# Mutating a nanobody against a Roseobacteraceae thioesterase family protein

The target, a thioesterase family protein from Roseobacteraceae: MKQDLQIGQCHTLTSVAEPSRSAMALASQGEALPDVFATPFMIADMERACAALLDPLLNSNEVSVGARIEVSHTAPTPIGSAVSATATFTEHAGALYWFDVIAQDAAGQIGKGRIARAIVDRATLMSTAGARG

The starting nanobody, numbered sequentially along its chain: QVQLVESGGGLVQPGGSLRLSCAASRSISSIDAVGWYRQAPGKERESVASHFSGGGTAYADSVKGRFTISRDNAKNTVYLQMNSLKPEDTAVYYCTTYVLSTYERSWGQGTQVTVSS

This is the structural model for those sequences.
């Protein structure tokens, strides 16, 4: 392993629950999904917070990729509201960097869990993906 | 944008020491991560050391125990103390800053470190 973060190193990403990020905006024709902040975008914000902590560690040929996501989304957020995702580094186990993640809106916590990411060679990743074609 | 100017590079014998400095054009106290990368001819630019605003650090395995990154927010300066230098440490060293929330990265122009007997 080339580098490790210190346990407890954290980062908070802030964003807005814009209309394009609602569950309704993800709906296929005929689906009745609610007009609240969508779970996939909460998870994307959590992933982005984790990735941001790893980015200073990456060599020019490297990227981080998601490996595991174990989260709960426990409160709805109205469209237009500010949201945040905080990632806290907890463990480097084998190839995986583990993070505790928490998402919040103005009323408090809306989700939590843990996420693992791996640092991989970009060219190798793209070659492996192409071989699956 | 942050302008970064490295200094302190040079020629040194194996086992020697150098201290690199990186002067920033404005305050680094609000910058989430500062660090040093290096690039040898024909090789990828690699992360050497990082210092997060909360005090956390990270080091490449190849330099761990030999290099120490620090920052002085009052002087807007990032340092890399390099001890027990080896020929494989020969590279151009670049100072960098990274604002995590905006993904903005700034680079210095680099300073040459040559470790040779």
């Amino acid at each position: 392993m080339k580098q490790d973060l210190q346990i407890g190193q954290c980062h908070t990403l802030t964003s807005v629950a814009e209309p394009s990020r609602s569950a309704m905006a993800l709906a296929s024709q005929g689906e009745a999904l609610p007009d609240v902040f969508a779970t996939p975008f909460m998870i994307a914000d959590m992933e982005r917070a984790c990735a941001a902590l790893l980015d200073p560690l990456l060599n020019s040929n490297e990227v981080s990729v998601g490996a595991r996501i174990e989260v709960s989304h426990t409160a709805p957020t109205p469209i237009g509201s500010a949201v945040s995702a905080t990632a806290t580094f907890t463990e480097h186990a084998g190839a995986l960097y583990w993070f505790d993640v928490i998402a919040q809106d103005a009323a408090g916590q809306i989700g939590k869990g843990r996420i693992a990411r791996a640092i991989v060679d970009r060219a190798t990743l793209m070659s492996t993906a192409g071989a699956r074609g | 944008q942050v302008q970064l100017v490295e200094s302190g590079g040079g020629l040194v014998q194996p086992g020697g020491s150098l201290r690199l400095s990186c002067a920033a054009s404005r305050s680094i106290s609000s910058i989430d991560a500062v660090g040093w990368y290096r690039q040898a001819p024909g090789k990828e630019r690699e992360s050497v050391a990082s210092h997060f605003s909360g005090g956390g650090t990270a080091y490449a395995d190849s330099v761990k125990g030999r290099f120490t990154i620090s920052r002085d927010n009052a002087k807007n300066t990032v340092y890399l103390q390099m001890n027990s230098l080896k020929p494989e440490d020969t590279a151009v060293y670049y100072c960098t800053t990274y604002v995590l929330s905006t993904y903005e990265r700034s680079w210095g122009q680099g300073t040459q470190v040559t470790v040779s007997s």

All structures and outcomes here are computational predictions, and none comes from an assay.

1. We begin with Y98F in the binder's CDR3, which ranks worse than its parent, the starting design. Tyr98 lies against the target's helical residues Asp55 and Pro56 and hydrogen-bonds to Asp55. Phenylalanine keeps the packing but has no hydroxyl for that bond, and binder Asp61 also loses its packing against target Lys2. The hydroxyl seems to matter, so we keep tyrosine.

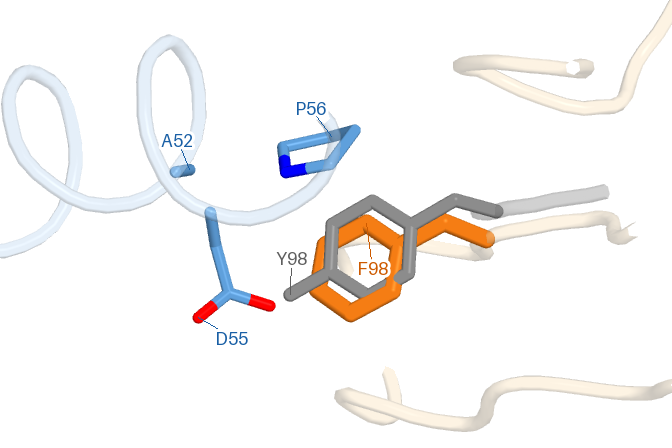
Y98F beside target Ala52, Asp55 and Pro56, with the old side chain gray, the new one orange and the target's residues blue. Throughout, dashed lines are the polar contacts of just the one model drawn; the discussion ignores those that don't recur across predictions.

2. A33V, in CDR1, is predicted to be beneficial. Both alanine and valine rest on target Pro56, and the larger valine may cover the proline ring more fully. The contacts alone don't explain the gain: binder Ser47 and Ser50 lose hydrogen bonds to the Pro56 backbone, and binder Glu46 comes away from target Asn59. This design becomes the parent.

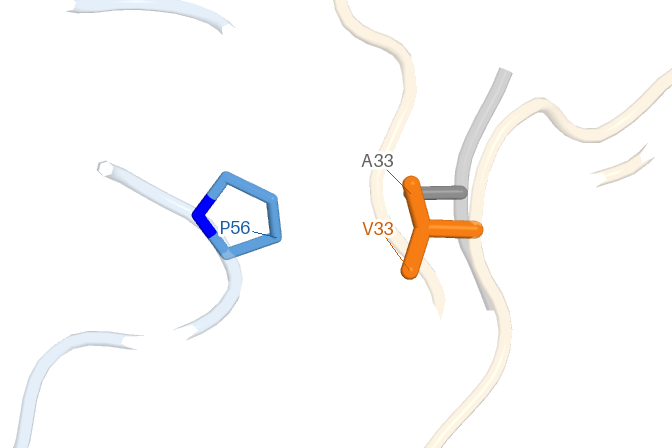
A33V next to target Pro56.

3. Next come Y103N and R105Q, both in CDR3, and the design ranks far worse. In the parent, Tyr103 only grazes target Arg48, Ala52 and Asp55, while Arg105 grazes Asp55 and Pro56. With the two amides, the nanobody can no longer be placed reliably. Losing a ring and a positive charge near an aspartate could matter, but we cannot separate the two effects.

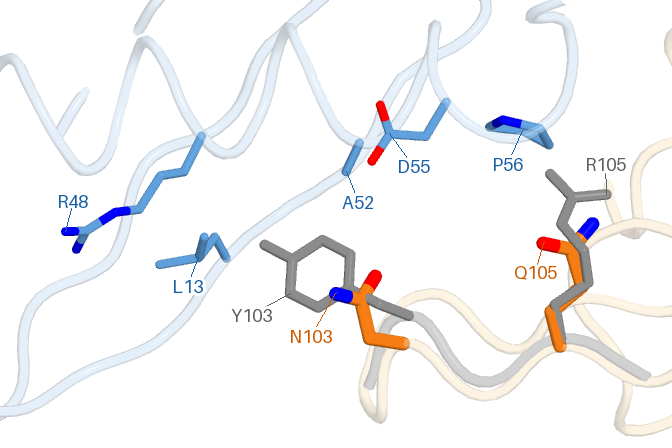
Y103N and R105Q laid onto the parent's pose, near target Arg48, Ala52, Asp55 and Pro56.

4. G56S, in CDR2, is predicted to be strongly deleterious. The binder's glycine makes only slight contact with target Gln6 and Gln9, whereas serine sits against Gln6 and hydrogen-bonds to Gln9. So the added contacts do not account for the result. Perhaps this loop needs a backbone shape that glycine adopts most easily.

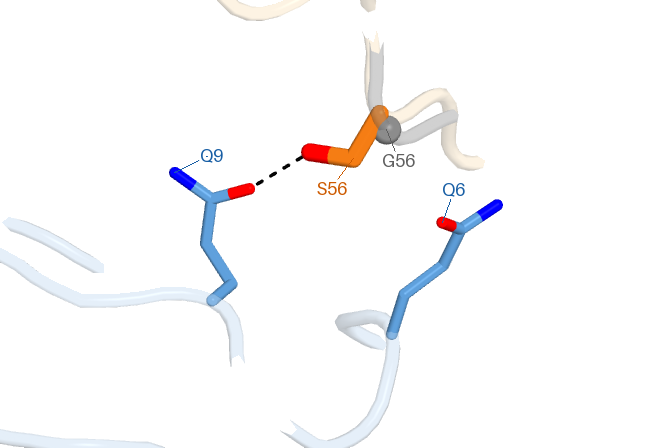
G56S with target Gln6 and Gln9.

5. With Y98L and Y103F together, the design is predicted to bind much more weakly, and its position on the target becomes uncertain. Leucine cannot make Tyr98's hydrogen bond to target Asp55, and phenylalanine removes the hydroxyl from the lightly engaged Tyr103. The first design makes us suspect position 98, though either mutation could contribute.

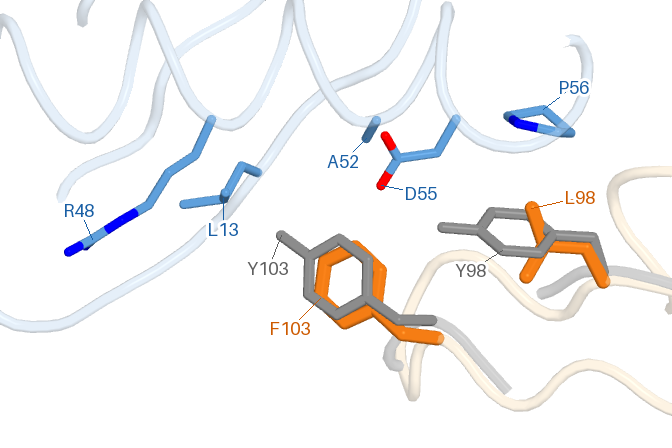
Y98L and Y103F superimposed on the parent's pose, with target Arg48, Ala52, Asp55 and Pro56.

6. Now we pair Y59R in CDR2 with R105Y in CDR3, and the design ranks better. Binder position 59 stays peripheral, skimming target Gln3 and Asp4. Where Arg105 only brushed the helix, Tyr105 hydrogen-bonds to both the side chain and the backbone of target Asp55.

Other contacts shift too. Binder Tyr98 trades its bond to Asp55 for one to the target's Ala52 backbone. Binder Ser47 and Glu46 recover their contacts with Pro56 and Asn59, while binder Tyr37 and Ala60 lose theirs with target Leu58 and Met1. Tyr105 offers the more visible explanation, but this design isolates neither mutation. Both go into the new parent.

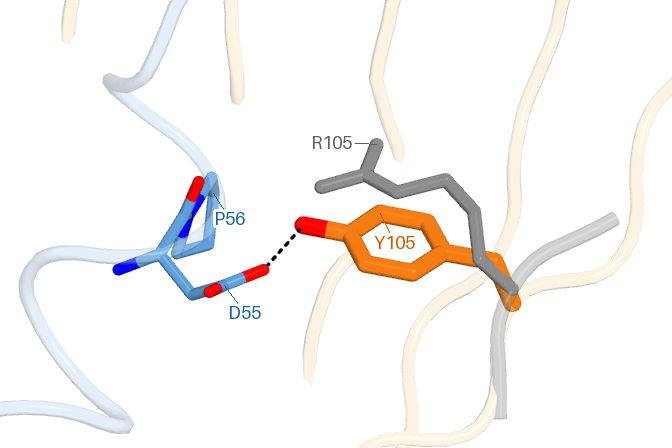
R105Y beside target Asp55 and Pro56.

7. S50T in CDR2, combined with Y98E, ranks far worse, with no dependable binding arrangement. Binder Ser50 has only marginal contact with target Gln3 and Pro56, while Tyr98 covers Asp55 and Pro56 and bonds to the Ala52 backbone. Glutamate would remove the ring and bring a negative charge close to Asp55. That is a plausible cause, although the threonine may share the blame.

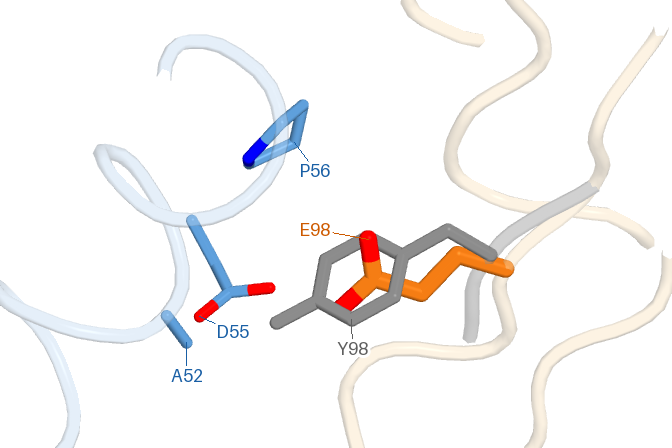
Y98E placed on the parent's pose, near target Ala52, Asp55 and Pro56.

8. The CDR2 pair S50Y and T57Y is predicted to be highly deleterious. Ser50 sits at the edge of contact with target Gln3 and Pro56, as Thr57 does with target Asp4, Leu5 and Gln6. The design has no convincing docked structure. Light contact need not mean free space, and one or both rings may be too large.

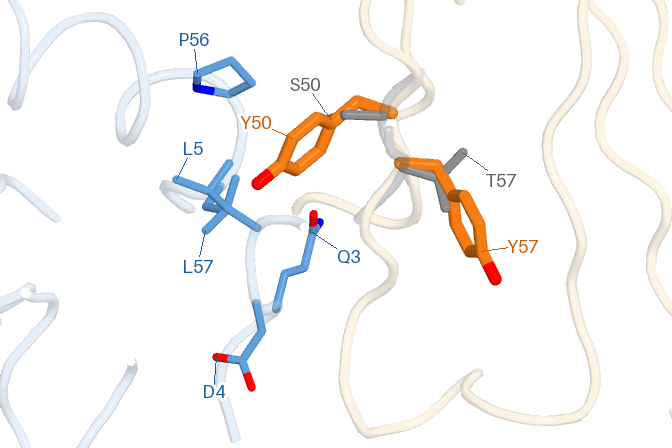
S50Y and T57Y overlaid on the parent's pose, with target Gln3, Asp4, Leu5, Pro56 and Leu57.

9. Y103R is predicted to bind more tightly. In the current parent, Tyr103 lies against target Ala52 and hydrogen-bonds to the Arg48 backbone. Arginine instead runs along Ala51 and Ala52 and forms a salt bridge with Asp55. Binder Tyr98 regains its bond to Asp55, while binder Tyr105 keeps only its bond to that residue's backbone. Arginine probably suits this spot because its hydrocarbon stem can cover the alanines while its charged tip reaches the aspartate. We carry it forward into the parent.

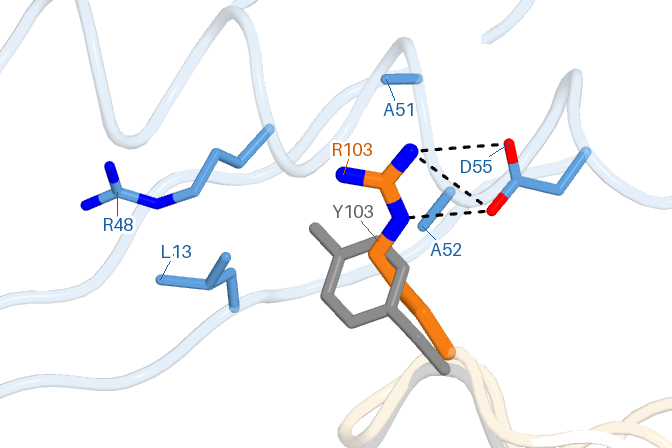
Y103R with target Arg48, Ala51, Ala52 and Asp55.

10. Y98N ranks far worse. Tyr98 now hydrogen-bonds to both the target's Ala52 backbone and Asp55, and it still packs against Asp55 and Pro56. With asparagine, the complex cannot be modelled with confidence. An amide can make hydrogen bonds, but this one presumably lacks the reach and broad surface of tyrosine.

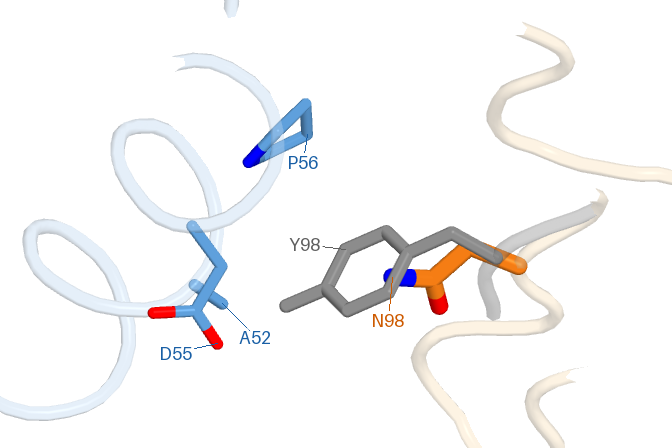
Y98N mapped onto the parent's pose, beside target Ala52, Asp55 and Pro56.

11. L100F, in CDR3, is predicted to be deleterious. Leu100 nestles against target His11, on a strand, and Ala52 and Leu53, on the helix. Phenylalanine touches the same residues, and binder Phe52 gains contact with target Pro56. However, binder Tyr98 loses its bond to the Ala52 backbone, and binder Arg103 lifts off both alanines. The bulkier ring may fit less well and disturb its neighbors.

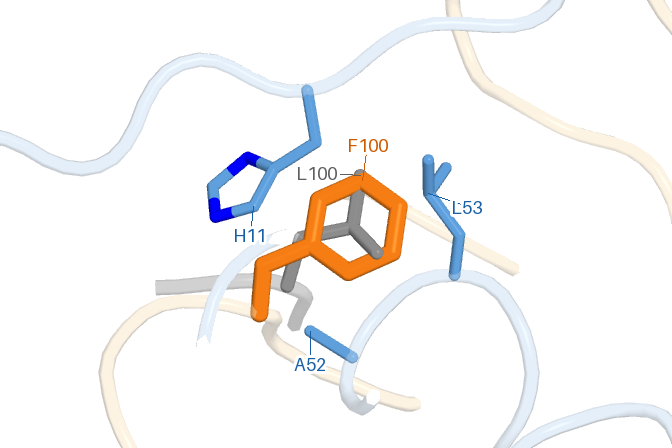
L100F among target His11, Ala52 and Leu53.

12. Y105R restores the original residue, and the design ranks far worse. Tyr105 bonds to the target's Asp55 backbone, whereas arginine bonds to the Pro56 backbone. Binder Tyr37 and Phe52 gain contacts with target Leu58 and Leu57, respectively. But binder Ser47 loses backbone-mediated bonds to Gln3 and Pro56, and Tyr98 loses its bond to Ala52. This isolates a preference for tyrosine over arginine, at least with Arg103 present. Tyrosine may hold the binder in better register along the helix.

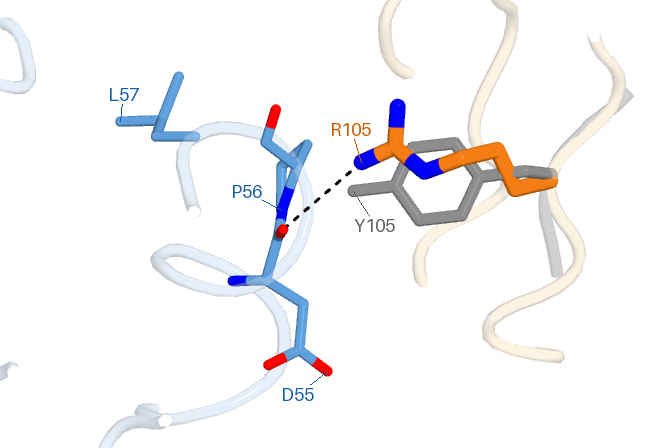
Y105R near target Asp55, Pro56 and Leu57.

13. G56R is predicted to bind far more weakly. It replaces the CDR2 glycine that skims target Gln6 and Gln9, and no trustworthy placement emerges. Since the small serine also did badly, the likelier lesson is that this position needs glycine's conformational freedom, or has little tolerance for a side chain.

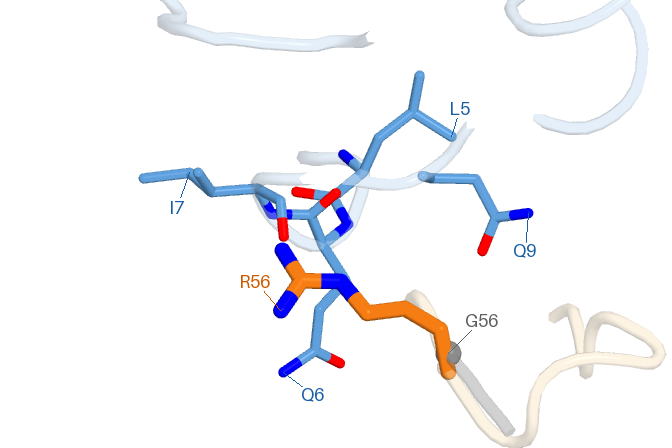
G56R laid onto the parent's pose, with target Leu5, Gln6, Ile7 and Gln9.

14. F52Y, in CDR2, is predicted to be severely deleterious. Binder Phe52 rests against target Leu5 and Gln9, and adding just a hydroxyl leaves the binding geometry unresolved. The ring's tip may sit somewhere too tight or too nonpolar for that group.

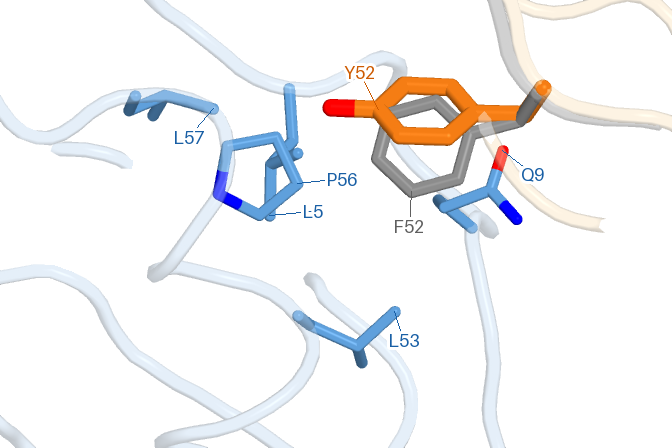
F52Y superimposed on the parent's pose, among target Leu5, Gln9, Leu53, Pro56 and Leu57.

15. L100Y ranks worse. Tyrosine keeps leucine's contacts with target His11, Ala52 and Leu53 and adds a hydrogen bond to Gln9, while binder Ser47 loses its backbone bond to target Gln3. As with phenylalanine, the site seems to fit leucine better than an aromatic ring, even one that brings an extra bond.

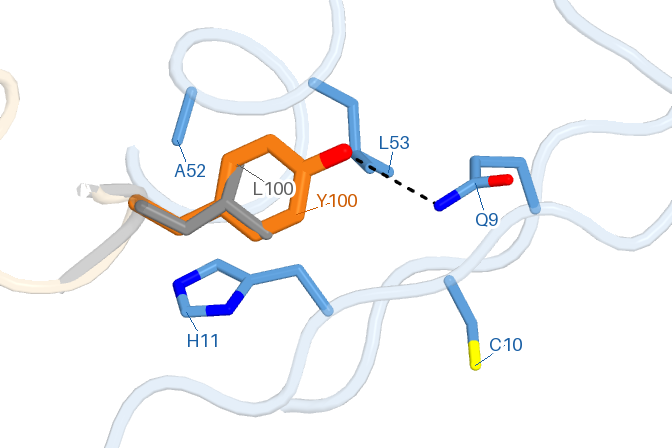
L100Y with target Gln9, His11, Ala52 and Leu53.

16. A58F in CDR2, together with Y98R, ranks much worse, and the nanobody's placement is unreliable. Binder Ala58 lies just within reach of target Gln3, Asp4 and Leu57, where a ring might crowd. Arginine at 98 could in principle pair with target Asp55, but would give up tyrosine's flat surface against Pro56. We cannot assign the loss to either mutation alone.

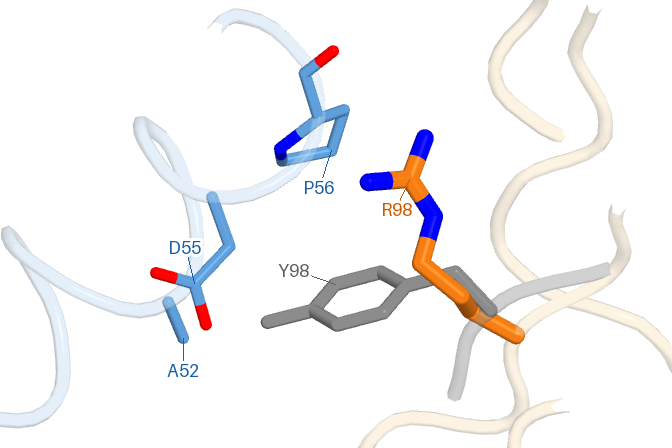
Y98R overlaid on the parent's pose, near target Ala52, Asp55 and Pro56.

17. Y98Q with R103Q is predicted to be strongly deleterious, and no credible complex is found. The mutations remove both Tyr98, with its ring and hydrogen bonds, and the salt bridge from Arg103 to target Asp55. Neutral glutamines probably cannot replace this arrangement around the helix, though their separate costs are unknown.

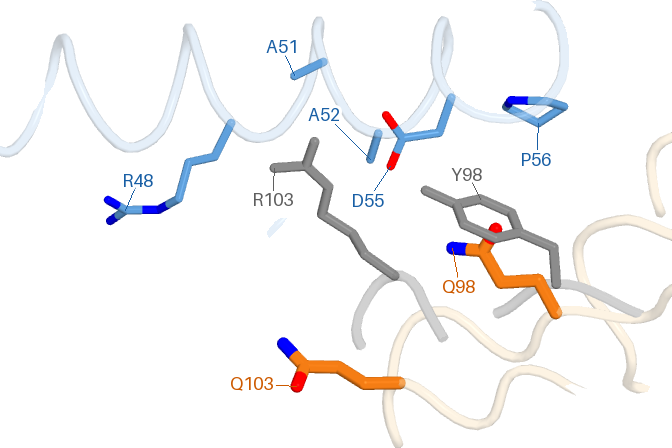
Y98Q and R103Q placed on the parent's pose, with target Ala51, Ala52, Asp55 and Pro56.

The best design overall is design 9, carrying A33V, Y59R, Y103R and R105Y. It ranks far better than the start, and its interface is predicted with confidence.

Its sequence: QVQLVESGGGLVQPGGSLRLSCAASRSISSIDVVGWYRQAPGKERESVASHFSGGGTARADSVKGRFTISRDNAKNTVYLQMNSLKPEDTAVYYCTTYVLSTREYSWGQGTQVTVSS

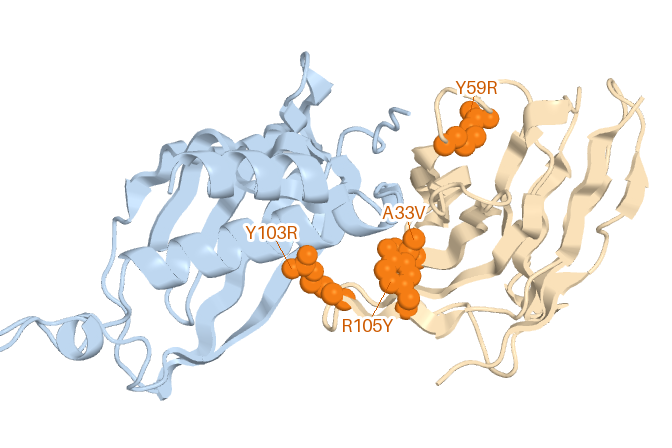
The final complex, with the target pale blue, the binder pale orange and the side chains that differ from the start as orange spheres.

So what does this target want? The predictions favor a binder that gathers around its helix from Ala51 to Pro56. Binder Val33 covers Pro56, Tyr98 supplies both a ring and a hydroxyl, Arg103 pairs with Asp55, and Tyr105 bonds to the Asp55 backbone. Alongside them, the favored side chains are nonpolar: leucine at 100, against target His11, Ala52 and Leu53, and phenylalanine at 52, against target Leu5 and Gln9.

The binder's framework also carries much of the modelled interface. Tyr37 bonds to the Pro56 backbone, Glu44 through Ser47 engage the target's Asn59–Asn61 loop, Ser47 also reaches Gln3, and Asp61 meets Lys2. None of these binder residues is mutated here, and Arg59 is never tested alone.

The predictions argue against replacing binder Tyr98 or Gly56, adding a hydroxyl to Phe52, putting an aromatic ring at 100, or returning to arginine at 105. Bulky residues at 50, 57 and 58 also look risky, though that evidence comes only from paired mutations.